# A nanobody against the Oskar OST-type domain

The starting design was a 124-residue nanobody (VHH), modelled across the helices and a pair of strands of the HTH OST-type domain of the maternal effect protein Oskar from Drosophila melanogaster.

Target: EYPDIDSEVRAILLSHAQNGITISSIKSEYRKLTGNPFPLHDNVTDFLLTIPNVTAECSESGKRIFNLKA

Starting design: QVQLVESGGGLVQPGGSLRLSCAASGFTFSKHWMNWVRQPPGKGLEWVSGIGSDGGLTTYADSVEGRFTIIRDNDKKMVYLQMTSLKTEDTAVYYCAREVNDEESDDYVLGGVEGQGTQVTVSS

Predicted starting complex, target first:
Amino acid sequence: EYPDIDSEVRAILLSHAQNGITISSIKSEYRKLTGNPFPLHDNVTDFLLTIPNVTAECSESGKRIFNLKA
Amino acid sequence: QVQLVESGGGLVQPGGSLRLSCAASGFTFSKHWMNWVRQPPGKGLEWVSGIGSDGGLTTYADSVEGRFTIIRDNDKKMVYLQMTSLKTEDTAVYYCAREVNDEESDDYVLGGVEGQGTQVTVSS
Repeated sequence: EYPDIDSEVRAILLSHAQNGITISSIKSEYRKLTGNPFPLHDNVTDFLLTIPNVTAECSESGKRIFNLKA
Repeated sequence: QVQLVESGGGLVQPGGSLRLSCAASGFTFSKHWMNWVRQPPGKGLEWVSGIGSDGGLTTYADSVEGRFTIIRDNDKKMVYLQMTSLKTEDTAVYYCAREVNDEESDDYVLGGVEGQGTQVTVSS
């Protein structure tokens, strides 16, 4: 279990709310924020979508991005 | 080898409905997010909708939310796009795409286009 991961991911998403953020950037920001690697290696998209108010969209360049809805 | 075969396109009036189908083969279908993308005349590819590997999670572009429904059938290796309340802006070639699952790079929704697409024309 990862009791702080939801709150850390939400903080990262809030700081990127204008354009959303990719999984690789979430992992990078998580390490920067916590000092630890992102703890999940599989099904990360599905996990992120379990966090309340997280959405999955597509960037103009065609990459999967994640954001918070109001 | 990966194959994605789209069908079900046609000419419809504004306000009409259409159901697109995508038959998949050559990869472990049940392990991938699948997407519909479209290419309007004279424009680049535009993401439309995505569906999670077990079908329980769906996402939609703002422009189609409430009008389109994405569905998958893992036993038949099929993805569908049920389109309603069609607008002239929905005119495009529609492709299905598998989401690339590369741990060293981000998922690239548009990179999974393999098929010829199916033309949808919404015109009065």

Numbering runs sequentially along each chain, with no antibody scheme. All structures and effects on binding here came from structure prediction, not from experiments.

Binder W33 and L57 lay against the target helix carrying T45, D46 and L49, while binder W47 and T59 covered the target strand from A56 to C58. Target R64 made a hydrogen bond with binder N35 and a salt bridge with binder E99. In the long CDR3 loop, D106 hydrogen-bonded to target T22 and S24, and residues 107 to 110 followed target G62 to R64, held by backbone hydrogen bonds.

## CDR3 along the target strands

In round 1, Y108H+L110Y probably reduced predicted binding. Binder Y108 had rested against target G62 and K63, and L110 had touched G62 and paired with its backbone. The mutant could not be placed reliably on the target. A smaller ring at 108 or a bulkier side chain at 110 might have disturbed the pairing, but the two effects could not be separated. Neither mutation was kept.

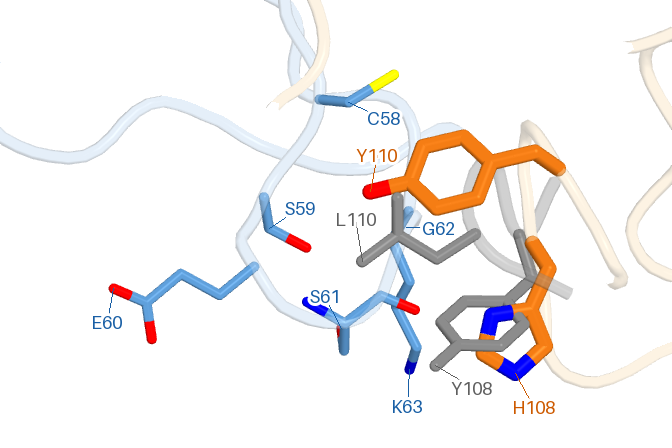
Y108H+L110Y near target C58 to K63, with old side chains in gray, new ones in orange and target residues in blue. Only one of the repeated predictions is pictured each time, with dashes for its possible hydrogen bonds; the description keeps to bonds found in a majority of the models.

Round 2 tried G111A, a little further along CDR3, and predicted binding was essentially unchanged. Neither glycine nor alanine made a lasting contact with the target, so the added methyl group had nothing obvious to offer. The starting design remained the running best.

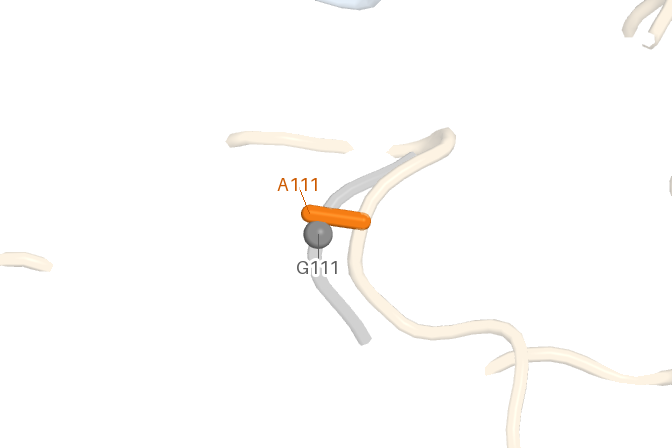
G111A, with no target residue close enough to be drawn.

## Position 57 on the helix and position 109 on the strands

L57F+V109S improved predicted binding in round 3 and became the running best. In CDR2, F57 kept leucine's contacts with target D46 and L49 and also reached T50, as a broad ring could. S109 touched target K63, giving up valine's packing on C58 and R64 and its backbone bond to G62.

Elsewhere, binder W33 gained contact with target R64, and binder D106 traded target T22 and the S24 backbone for a salt bridge with K27. One possible cost was that binder D54 came near the like charge of target D46. This round alone could not divide the credit between the mutations.

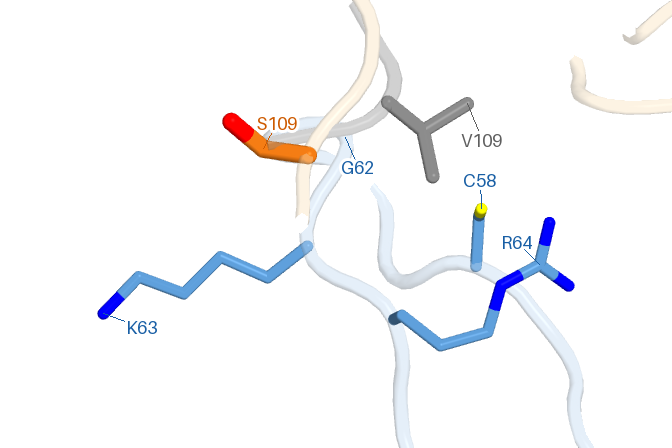
V109S beside target C58, G62, K63 and R64.

Round 4 made the reversion S109V, which reduced predicted binding and was dropped. Valine recovered its earlier contacts, and binder E103 picked up target K27 and H41. However, binder W33 lost target R64 and binder F57 lost target D46. Serine therefore contributed in this background, perhaps by letting the rest of the nanobody sit better even though it touched less of the target itself.

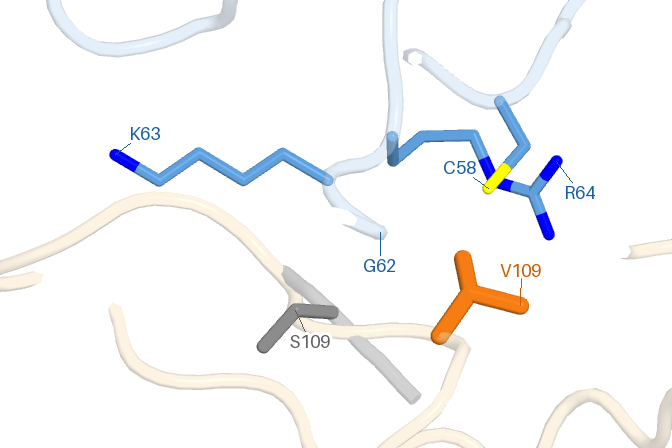
S109V beside target C58, G62, K63 and R64.

## CDR3 side chains and the helix contact

With D107N in round 5, predicted binding was greatly reduced. In the running best, D107 lay against target T22 and S24, hydrogen-bonded to the I23 and S24 backbone and the S24 side chain, and formed a salt bridge with K63. A carboxylate suits such a site at the start of a helix, where backbone NH groups lack partners. Asparagine has nearly the same shape but gave no dependable pose, suggesting that the charge mattered. D107 stayed.

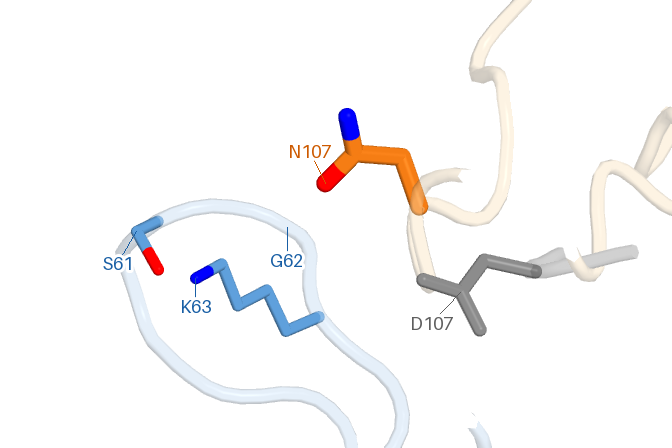
D107N with target S61, G62 and K63, the old binder laid onto the new pose.

Round 6 combined F57D+E99T and also sharply reduced predicted binding, so both were discarded. No convincing complex emerged. Aspartate replaced the ring covering target L49 with a negative charge that would sit near D46, while threonine at the base of CDR3 could not reproduce the salt bridge from binder E99 to target R64. Either change could plausibly have done the damage.

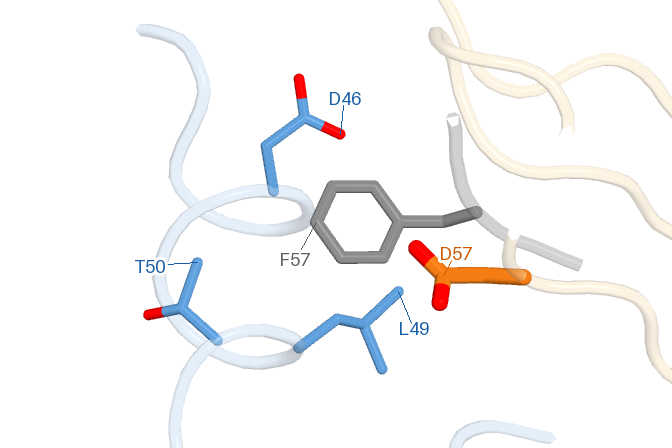
F57D with target D46, L49 and T50.

L110N, in round 7, brought a large reduction in predicted binding and was rejected. Leucine had packed against target C58 and G62 while its backbone bonded to G62; with asparagine, the nanobody's placement became uncertain. Asparagine could in principle make the same backbone bond, so the likelier loss was the nonpolar packing around it.

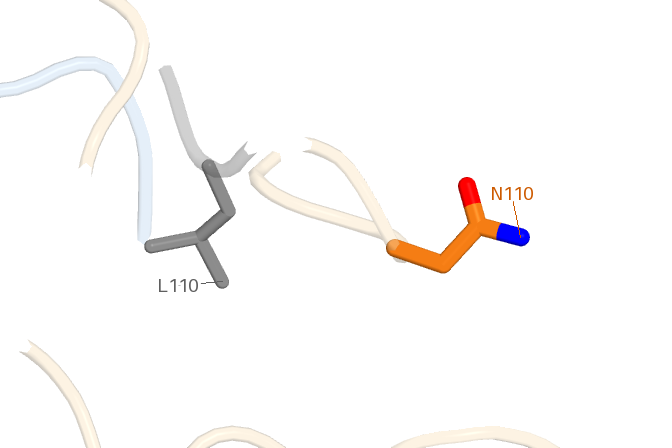
L110N, the old binder laid onto the new pose, with no target residue near enough to be drawn.

Round 8 removed a side chain with D107G, and predicted binding was reduced. Glycine only grazed target S24, leaving none of aspartate's polar network. Binder D106 gave up target K27 and hydrogen-bonded to T22 and S24, which may have partly compensated. Binder S105 replaced S109 against target K63, and binder T59 lost target A56. The running best stood.

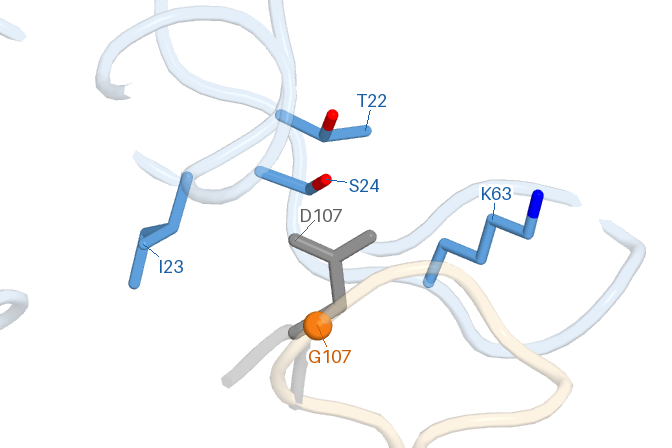
D107G with target T22, I23, S24 and K63.

The pair E99W+D107N greatly reduced predicted binding in round 9 and was set aside. It removed the acids that had paired with target R64 and K63, and no reliable pose remained. Since D107N had done as badly alone, the result said little about tryptophan at 99.

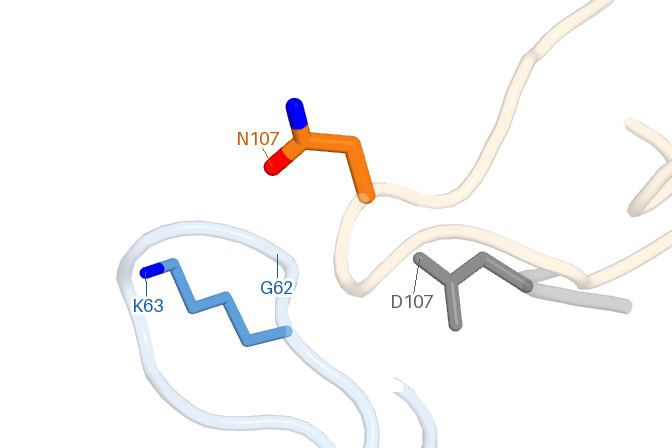
D107N with target G62 and K63, the old binder laid onto the new pose.

After S109Q in round 10, predicted binding was about the same. Glutamine touched target K63 as serine had. The salt bridge from binder D107 to K63 disappeared, but so did the close approach of binder D54 to target D46, and these changes may have offset each other. The position had room for a longer polar side chain, though serine was retained.

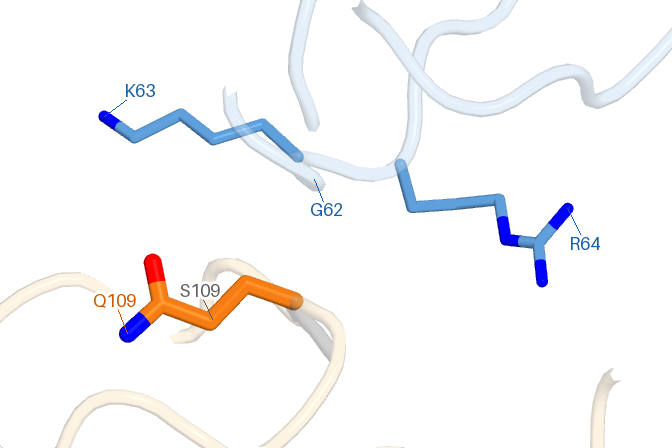
S109Q beside target G62, K63 and R64.

Round 11 introduced D107Q, which heavily reduced predicted binding and was not kept. The nanobody had no well-defined position on the target. Glutamine is neutral and longer than aspartate, so it probably matched neither the charge of target K63 nor the spacing to the I23 and S24 backbone.

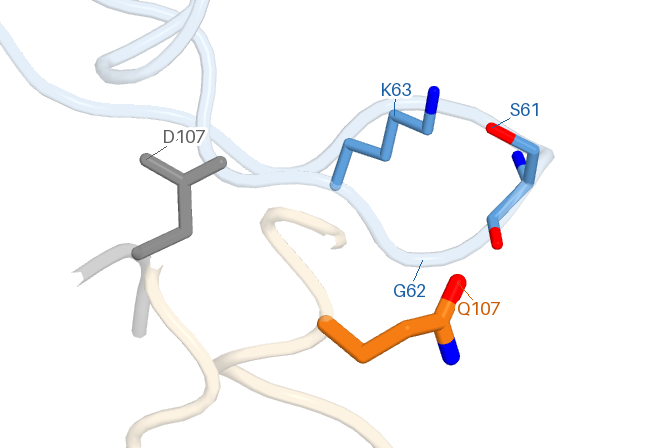
D107Q with target S61, G62 and K63, the old binder laid onto the new pose.

## CDR3 around the edge of the interface

G111A came up again in round 12, and this time it improved predicted binding and joined the running best. Position 111 still had no consistent contact with the target, and the only change was that binder S109 lost target K63, so the contacts did not explain the gain. Alanine may have restricted the loop in a way that helped only once L57F+V109S was present.

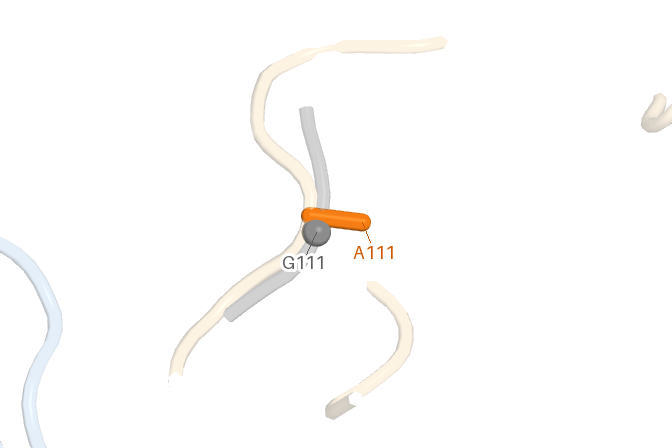
G111A, with no target residue within drawing range.

In round 13, N101Y improved predicted binding and was carried forward. Neither side chain at this early CDR3 position engaged the target steadily. Binder T59 gained contact with target L49, however, and binder S109 returned to target K63. The effect was presumably indirect, with the ring perhaps supporting the shape of the loop.

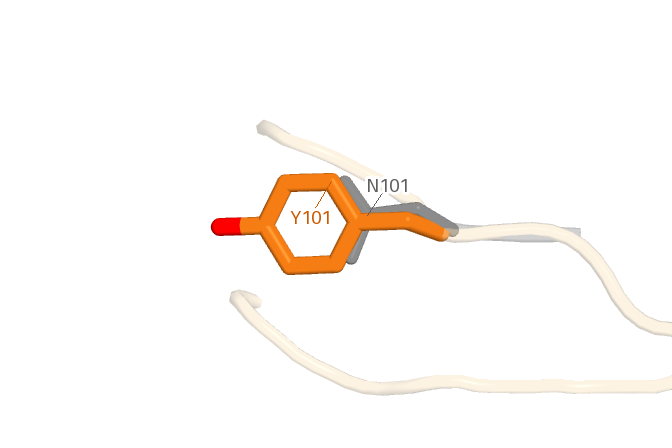
N101Y, with no target residue close enough to be drawn.

## The loop beside target K63

Round 14 repeated S109V, leaving predicted binding roughly unchanged, and serine stayed. Unlike in round 4, valine simply touched target K63 without recovering its original contacts. Binder D107 lost its packing on target S24, while binder D62 was no longer near the like charge of target E57. With Y101 and A111 present, the loop may have become less sensitive to position 109.

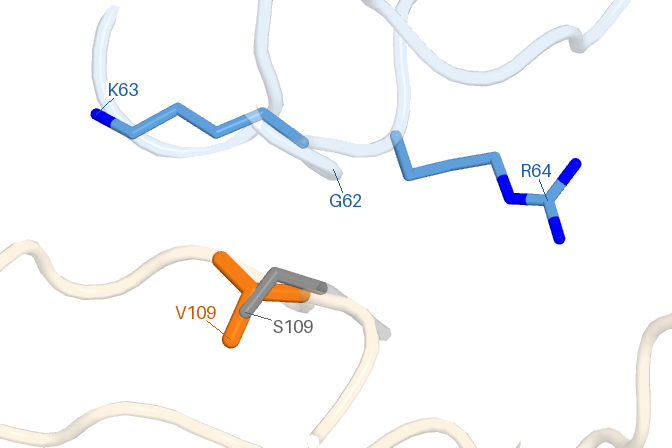
S109V next to target G62, K63 and R64.

D107Y followed in round 15 and severely reduced predicted binding. The mutant lacked a trustworthy pose and was discarded. A large neutral ring was presumably a poor substitute for the compact carboxylate that had linked target I23, S24 and K63. Even in the updated loop, this position remained demanding.

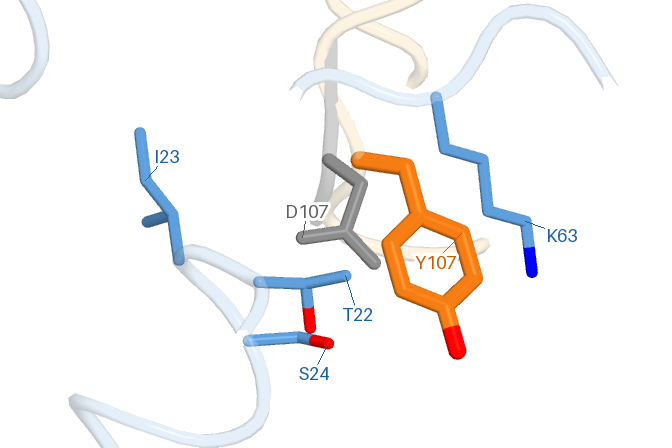
D107Y with target T22, I23, S24 and K63.

## The helix face around target L49

Round 16 paired F57L+L110A, and predicted binding was greatly reduced, although the nanobody still docked. L57 touched target D46 and L49 but no longer T50. A110 kept the backbone bond to target G62 but lost the packing on C58 and G62, and binder W33 lost target R64. Thinner nonpolar coverage was a likely cause, though neither mutation could be blamed alone. Both were dropped.

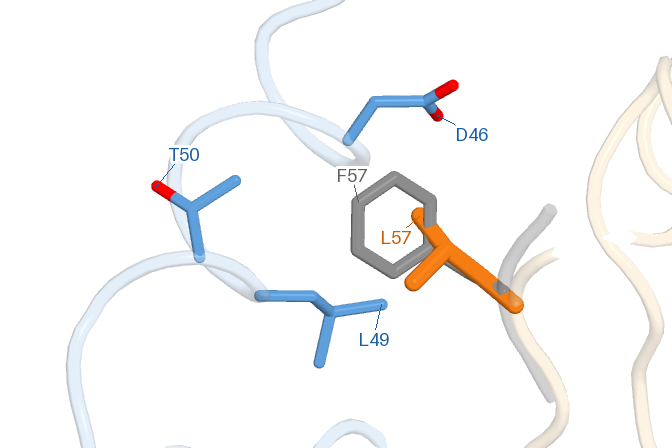
F57L with target D46, L49 and T50.

F57K reduced predicted binding in round 17, so phenylalanine stayed. Lysine lay along target D46 and L49 without forming a salt bridge to D46. Contact with target T50 vanished, and binder W33 again lost target R64. A flexible, charged chain apparently covered this helix less well than the ring did.

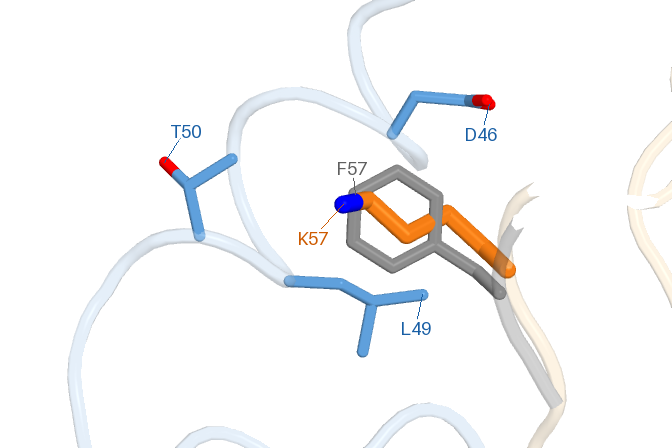
F57K with target D46, L49 and T50.

## The whole interface

The best design overall came from round 13 and carried L57F+N101Y+V109S+G111A. Its predicted binding was greatly improved over the start, and its interface was modelled with moderate confidence.

Final design: QVQLVESGGGLVQPGGSLRLSCAASGFTFSKHWMNWVRQPPGKGLEWVSGIGSDGGFTTYADSVEGRFTIIRDNDKKMVYLQMTSLKTEDTAVYYCAREVYDEESDDYSLAGVEGQGTQVTVSS

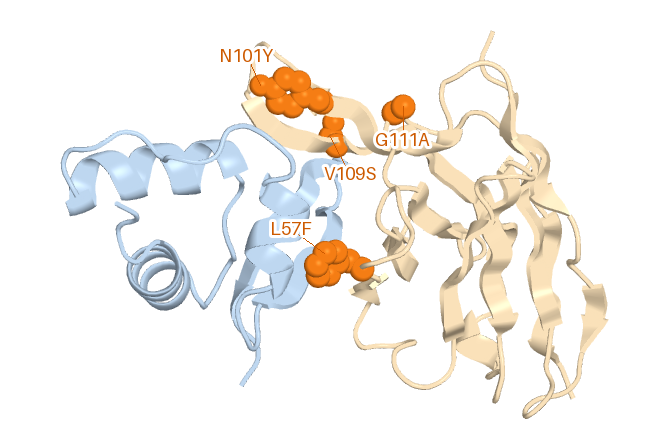
The final complex, with the target pale blue, the binder pale orange and side chains that differ from the start as orange spheres.

The predictions favored a binder that paired acids with the target's basic residues and covered its helix and strands with sizeable nonpolar side chains. The clearest preference was aspartate at binder 107, facing target I23, S24 and K63; asparagine, glutamine, tyrosine and glycine all fared worse. Phenylalanine was favored at 57, over target D46, L49 and T50, as was leucine at 110, against target C58 and G62.

Binder E99 and D106 paired with target R64 and K27, while binder W33, N35, W47, T59 and Y108 supplied further packing and hydrogen bonds. None of these was mutated alone, so their preferences were less certain. Position 109 accepted serine, glutamine or valine depending on the background, and Y101 and A111 helped without steady target contact.

The changes to avoid, on these predictions, were replacing D107, putting a charge at 57, and making 110 polar or, probably, smaller.